The starting design is a 70-residue helical minibinder that sets its second and third helices against a bacterial citrate lyase acyl carrier protein. Any effect on binding described here is inferred from computed structures, and nothing has been observed experimentally.

Target sequence: MKITKTGEAGREEKGDIYVKIEPASEGTGLKIDLTSSVERLYGERIRQTILDVLEEFGVEDAHVTAIDHGALDFVIRARVEAVLTYYSREEVSI

Starting binder: SALKTFKKMLKIAKKLGLKDLEDQIKVVIEIFVEFKDKDPEKAEKLFKEAVDAFKDILPPKERKKIEELQ

This is the structural model for those sequences.
């Protein structure tokens, strides 16, 4: 999957995660800039959850900015999925 | 309906003073509404995951009320 425009979902609120996904040049790979109030204890898990969704969608090159305030795992997945599904995809025309 | 269930859970969380649960339910409602018309299958999956997670936090009496709406 190619990220063709910047998309975002979520907010910097308690129990939520703000997620922004930006296009990156081919061969850049995935870059995740995470800020979390619980980063020391849970940062690796949050990053892995984001990576798992990107992998499921087949995203190879993107820059992700995430700002977490204690989001549950399924909230993190839902926010990333929303960006990938509705806000970062190029519409295909025939 | 899923929105009716979420709103009931929200009222219970407010009544019991469970502020963290209240904040989490509000976020889930927002996400559910975002998916509801665009991808109903994902919205339903989110609903089931959220109800399962949140009802286990509730005392048994309130949990049973939520289960009756399912």
């Amino acid at each position: 999957m190619k990220i063709t425009k910047t998309g975002e979902a979520g907010r910097e609120e308690k129990g939520d995660i703000y997620v922004k996904i930006e296009p990156a040049s081919e061969g850049t790979g995935l870059k995740i800039d995470l800020t979390s109030s619980v980063e020391r204890l849970y940062g690796e898990r949050i990053r892995q959850t984001i990576l798992d969704v990107l992998e499921e969608f087949g995203v190879e090159d993107a820059h992700v900015t995430a700002i977490d305030h204690g989001a549950l795992d399924f909230v993190i997945r839902a926010r990333v999925e929303a960006v990938l599904t509705y806000y970062s995809r190029e519409e295909v025309s025939i | 309906s899923a929105l009716k269930t979420f709103k009931k859970m929200l009222k219970i969380a407010k009544k019991l003073g469970l502020k963290d649960l209240e904040d989490q339910i509000k976020v889930v409602i927002e996400i559910f509404v975002e998916f509801k018309d665009k991808d109903p299958e994902k919205a339903e999956k989110l609903f089931k995951e959220a109800v399962d997670a949140f009802k286990d936090i509730l005392p048994p009496k309130e949990r049973k009320k939520i289960e009756e709406l399912q």

Binder helix 2 runs past the target's K14, D16 and L72, across V75, A78 and R79, and on to A82, Y86 and Y87. Helix 3 gathers around target F74 and forms a salt bridge with R77. Every swap is made in the binder, on the current lead, which at first is this design.

Binder V28, in helix 2, rests against target F74. What happens with V28A?

Prediction: The modelled interface improves, and this mutant becomes the current lead. Alanine still touches F74, so the smaller side chain may let the ring settle more comfortably against the helix.

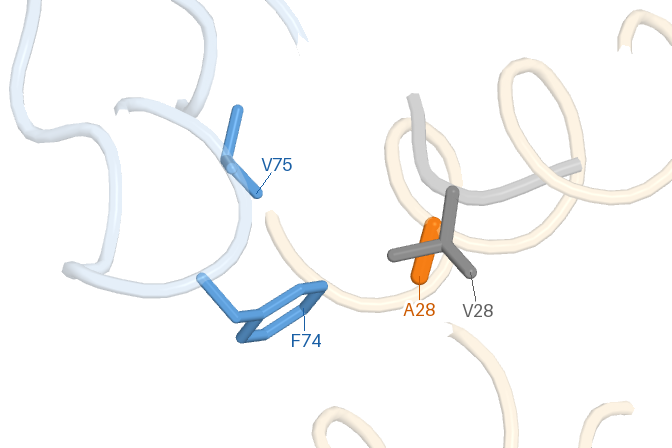
V28A near target F74 and V75, with the old side chain in gray, the new one in orange and target residues in blue. In every panel, a dashed line is a polar contact in that particular model; only those that persist from model to model count as bonds in the text.

Next door, V27 lies against target G15, D16 and V75. How does V27Q fare?

Prediction: It is predicted to bind far worse, and no reliable binding arrangement emerges. Glutamine is probably too long for a spot so close to the target's backbone.

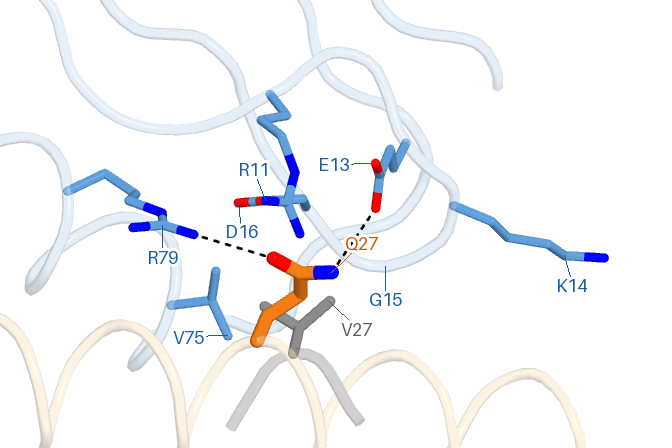
V27Q with target residues including G15, D16 and V75.

What about V27Y, which offers an aromatic ring to the same G15, D16 and V75?

Prediction: Predicted affinity falls sharply, and the binder's placement becomes uncertain. Tyrosine and glutamine differ in chemistry but both outreach valine, which points to a lack of room.

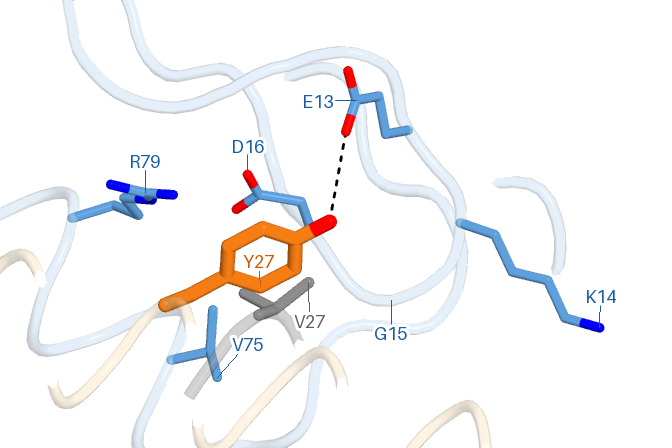
V27Y among target K14, G15, D16 and V75.

Q24, in helix 2, hydrogen-bonds to the backbone of target G70 and leans on L72. What does Q24E do?

Prediction: The swap is predicted to be harmful. Glutamate touches G15 and L72 and bonds to the L72 backbone, while binder D20 gains a salt bridge with target K14. The G70 bond is gone, however, perhaps because a carboxylate cannot donate a hydrogen bond as glutamine's amide can.

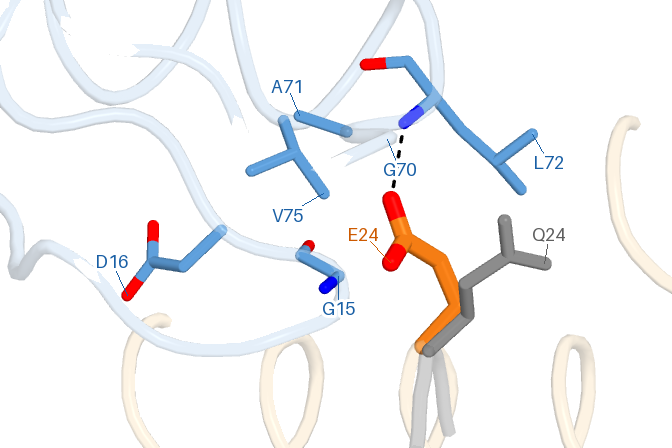
Q24E beside target G15, G70 and L72.

I31 in helix 2 covers target V75, A78 and R79, while in helix 3 A50 meets F74 and I57 grazes L72. What follows from I31D/A50V/I57F?

Prediction: The modelled interface deteriorates badly, leaving no dependable pose. Burying a charge against V75 and A78 is a plausible cause, but either enlarged side chain could also contribute.

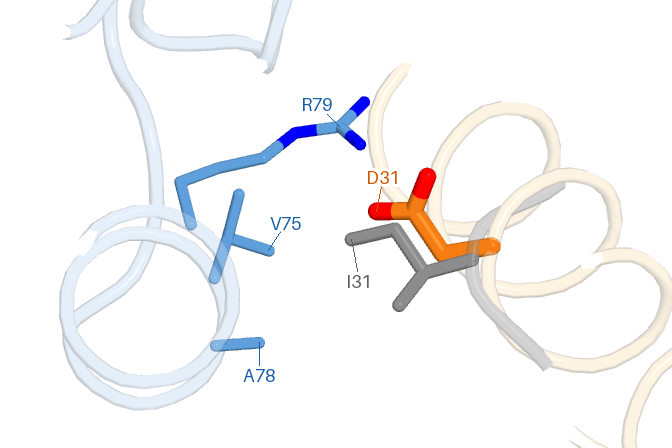
I31D near target V75, A78 and R79, with the mutant laid onto the earlier design's pose.

Suppose only A50, the neighbor of target F74, changes. What is the effect of A50P?

Prediction: This mutant is predicted to bind worse. Proline still touches F74 and the bridge from binder D20 to target K14 appears, but binder L46 and A53 both lose the ring. Proline lacks the backbone hydrogen a helix needs, so it probably distorts this stretch.

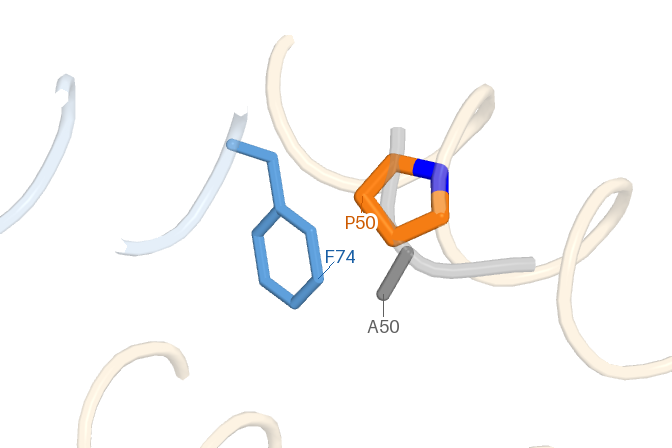
A50P next to target F74.

D39, in the loop between helices 2 and 3, only brushes target Y86. Where does D39L lead?

Prediction: Predicted affinity falls, even though leucine now lies against Y86. The contacts do not explain this, although aspartate may suit the shape of the loop better.

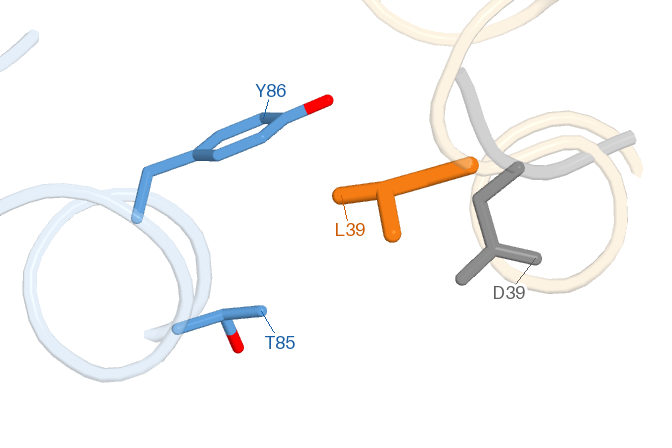
D39L with target T85 and Y86.

Return to V27, seated on target G15, D16 and V75. How does the positive charge of V27R play out?

Prediction: It is predicted to be strongly deleterious, with no trustworthy pose. Arginine could in principle pair with D16, but its length probably matters more, as with glutamine and tyrosine.

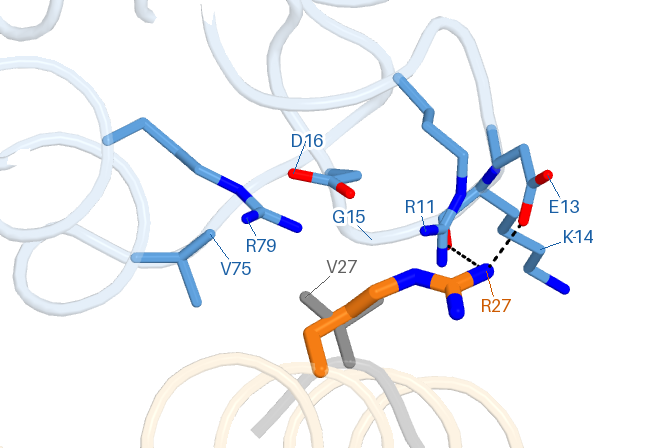
V27R amid target residues including R11, E13, D16 and V75.

A2, in helix 1, makes no lasting contact with the target. What comes of A2K?

Prediction: The swap is predicted to be helpful and joins V28A in the current lead. Lysine makes no lasting contact either, although distant binder D39 now settles against target Y86. Any benefit seems indirect, and the contacts do not reveal its cause.

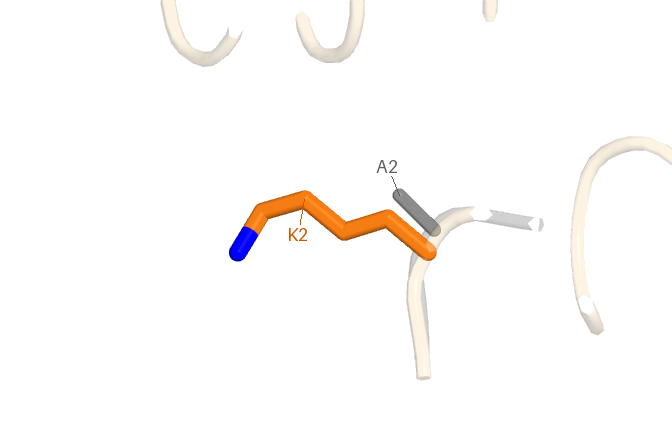
A2K, with no target residue close enough to be drawn.

F35 rests on target A82 and Y86, K42 pairs with E81, and E49 touches F74 while pairing with R77. What happens with F35Y/K42S/E49H?

Prediction: Predicted affinity drops steeply, and the complex cannot be placed with confidence. Removing the charged partners of E81 and R77 is a likely cost, though it cannot be separated from adding a hydroxyl at position 35.

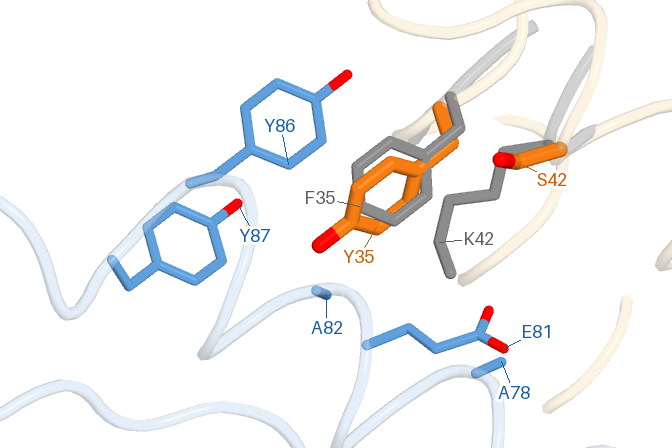
F35Y and K42S near target E81, A82 and Y86, with the mutant laid onto the earlier design's pose.

V27 contacts target G15, D16 and V75. E30 pairs with R11 but sits near the like-charged D16, and F54 lies on L72 and F74. How does V27T/E30D/F54I fare?

Prediction: It is predicted to bind better, and all three swaps enter the current lead. Threonine, close to valine in size, keeps the old contacts and adds a hydrogen bond to the G15 backbone. Binder D30 holds on to R11 without the close approach to target D16, while I54 only skims L72. The new bond and reduced repulsion are plausible gains, but no swap is tested alone.

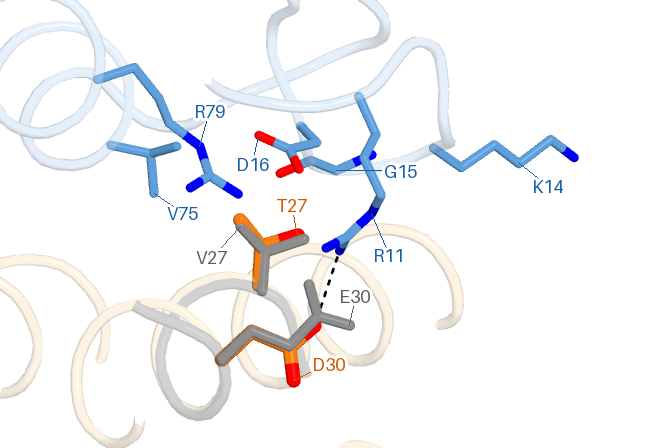
V27T and E30D with target R11, G15, D16 and V75.

Q24 still bonds to the backbone of target G70 and touches L72. What does Q24H bring?

Prediction: The modelled interface deteriorates. Histidine keeps L72 but, like glutamate, loses the G70 bond, suggesting that glutamine's reach and amide both matter. Binder D30 gains a bridge to target R79 but moves near D16, while binder D39 lets go of Y86 and K45 loses its bridge to E81.

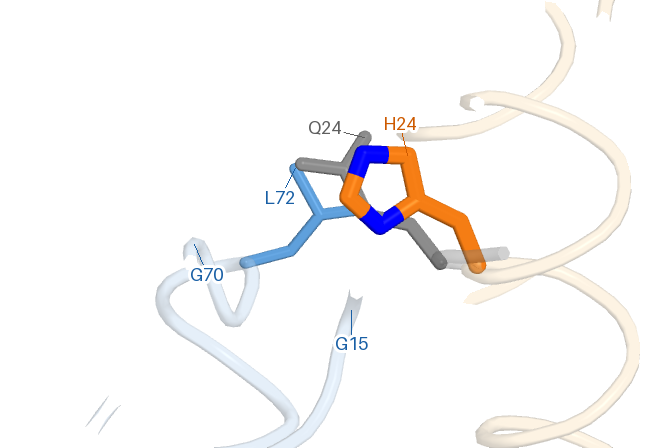
Q24H near target G15, G70 and L72.

Along helix 2, I31 covers target V75, A78 and R79, E34 bonds with R79 and Y87, and F35 meets A82 and Y86. What is the result of I31V/E34L/F35S?

Prediction: The combination is predicted to be very harmful. V31 hardly reaches A78 and R79, L34 just grazes R79, and S35 has no stable contact. Binder K45 and L46 also lose target E81 and F74. Giving up nonpolar bulk and polar bonds together probably loosens the whole face.

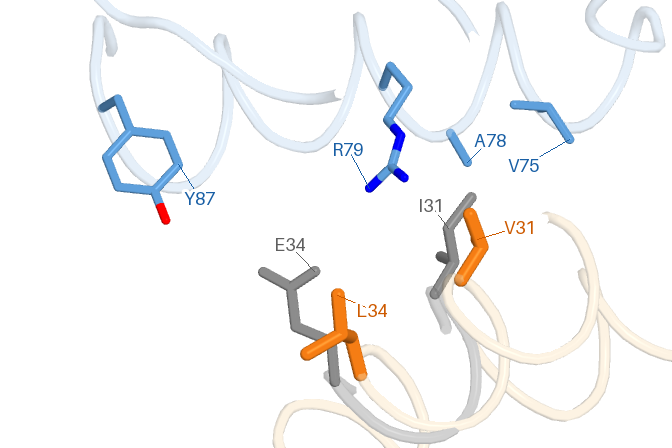
I31V and E34L with target V75, A78, R79 and Y87.

In the current lead, D39 both touches and hydrogen-bonds to target Y86. What happens when D39E lengthens it by one carbon?

Prediction: Predicted affinity falls a long way. Glutamate keeps both interactions, but binder K38 loses its bond to target Y87, and K42 its bridge to E81. Together with the leucine result, this suggests that aspartate helps position the loop and its neighbors.

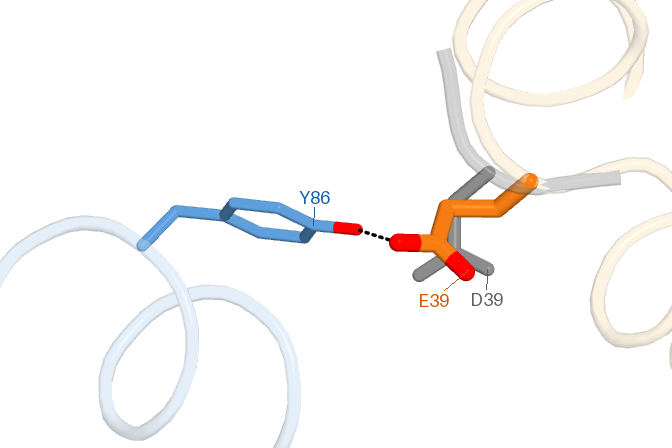
D39E beside target Y86.

D30 pairs with target R11, I31 sits on V75, A78 and R79, and D39 holds Y86. What should we expect from D30R/I31D/D39S?

Prediction: It is predicted to bind much worse, with no settled pose. Arginine would face the positive R11, aspartate would meet a largely nonpolar patch, and the loop loses its aspartate. Any of these could be responsible.

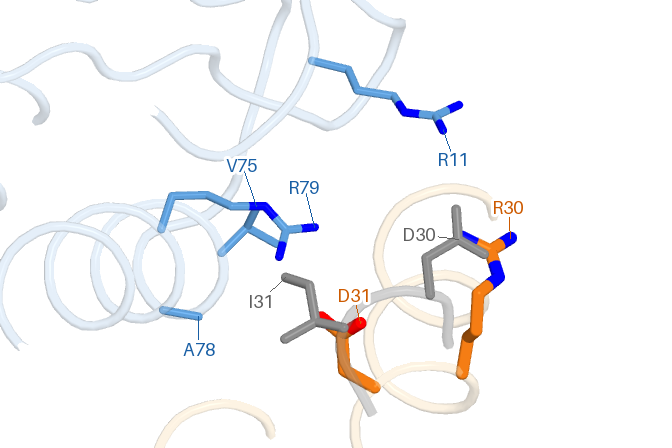
D30R and I31D near target R11, V75, A78 and R79.

Q24 engages target G70 and L72, and A50 meets F74. K42 bonds to the A78 backbone, pairs with E81 and rests on A82. How does Q24L/K42L/A50V turn out?

Prediction: The modelled interface deteriorates severely, and the pose is unreliable. Leucine side chains cannot make the polar bonds of Q24 or K42, and valine may crowd F74, but the share of each is unknown.

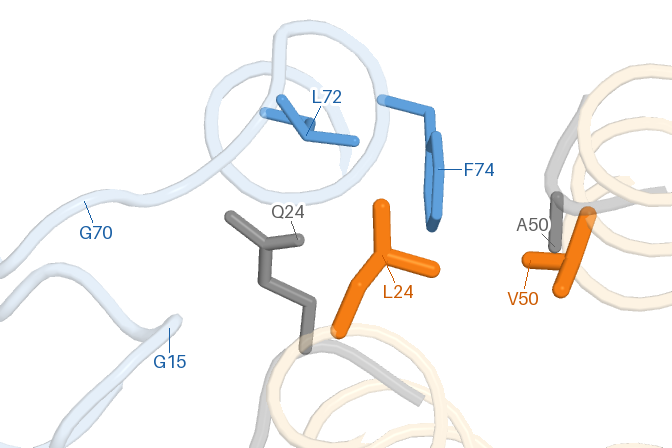
Q24L and A50V with target G15, G70, L72 and F74.

D30 forms a salt bridge with target R11. What if D30F puts a ring there?

Prediction: The swap is predicted to be deleterious. Phenylalanine lies against R11, and binder T27 gains a hydrogen bond to that arginine, but these apparently do not make up for the lost charge pair.

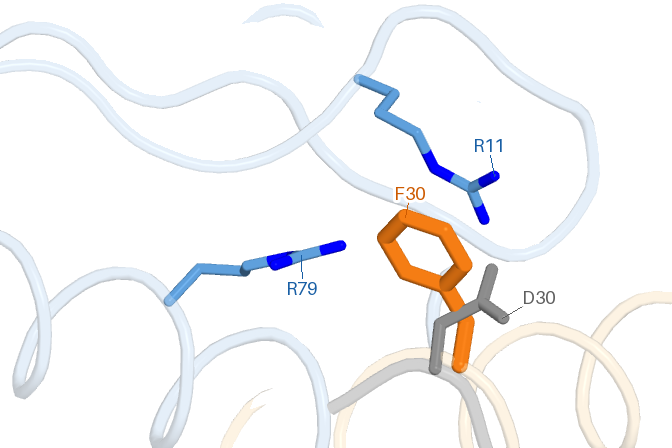
D30F near target R11 and R79.

F35 sits against target A82 and Y86. What does F35L do?

Prediction: It is predicted to be about neutral, and the current lead stays. Leucine only grazes Y86, binder E34 and K38 lose their bonds to target Y87, and binder D39 no longer rests on Y86. Why these losses cost so little is unclear.

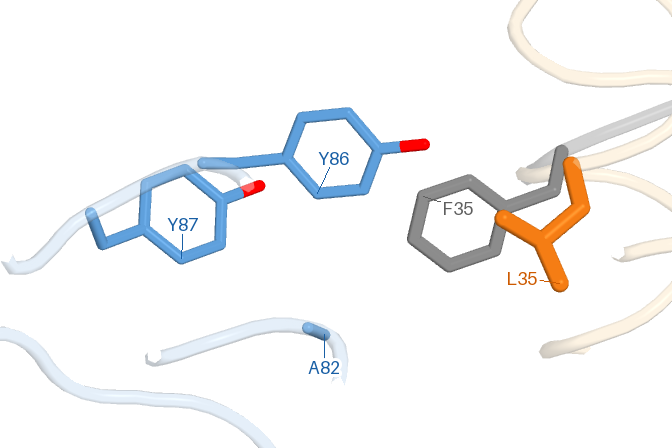
F35L with target A82, Y86 and Y87.

The best design overall is A2K/V27T/V28A/E30D/F54I. It is predicted to bind far better than the start, and its interface is modelled with confidence.

Final binder: SKLKTFKKMLKIAKKLGLKDLEDQIKTAIDIFVEFKDKDPEKAEKLFKEAVDAIKDILPPKERKKIEELQ

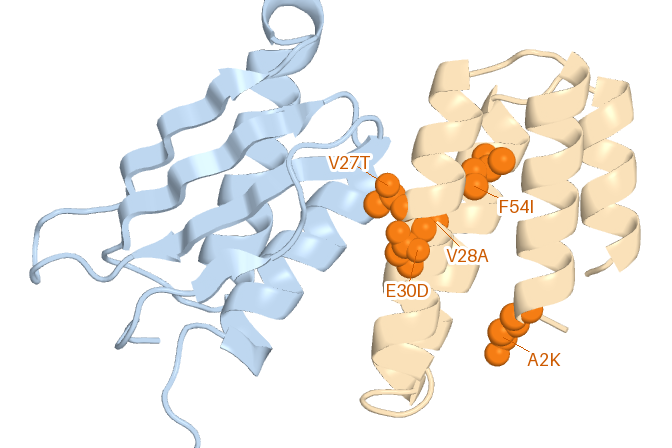
The whole final complex, with the target in pale blue, the binder in pale orange and side chains that differ from the start as orange spheres.

So what does this target want from a binder? The predictions favor a close nonpolar fit around target F74, supplied by binder A28, L46, A50 and A53, with alanine preferred over valine at 28 and over proline at 50. Binder I31 covers target V75, A78 and R79, although its importance is inferred only from combined swaps. At 35, near target A82 and Y86, phenylalanine and leucine do about equally well. Position 27 needs a compact side chain, with threonine able to bond to the target's G15 backbone.

Around this core, the predictions favor glutamine at 24 for the target's G70 backbone, an acid at 30 for R11, and aspartate at 39 beside Y86. The best design also pairs binder E34 with target R79, K42 and K45 with E81, and E49 with R77. The changes to avoid are long or bulky side chains at 27, proline at 50, leucine or glutamate at 39, and trading these polar partners for nonpolar contact. An acid at 31 is suspect as well, though it is never tested alone.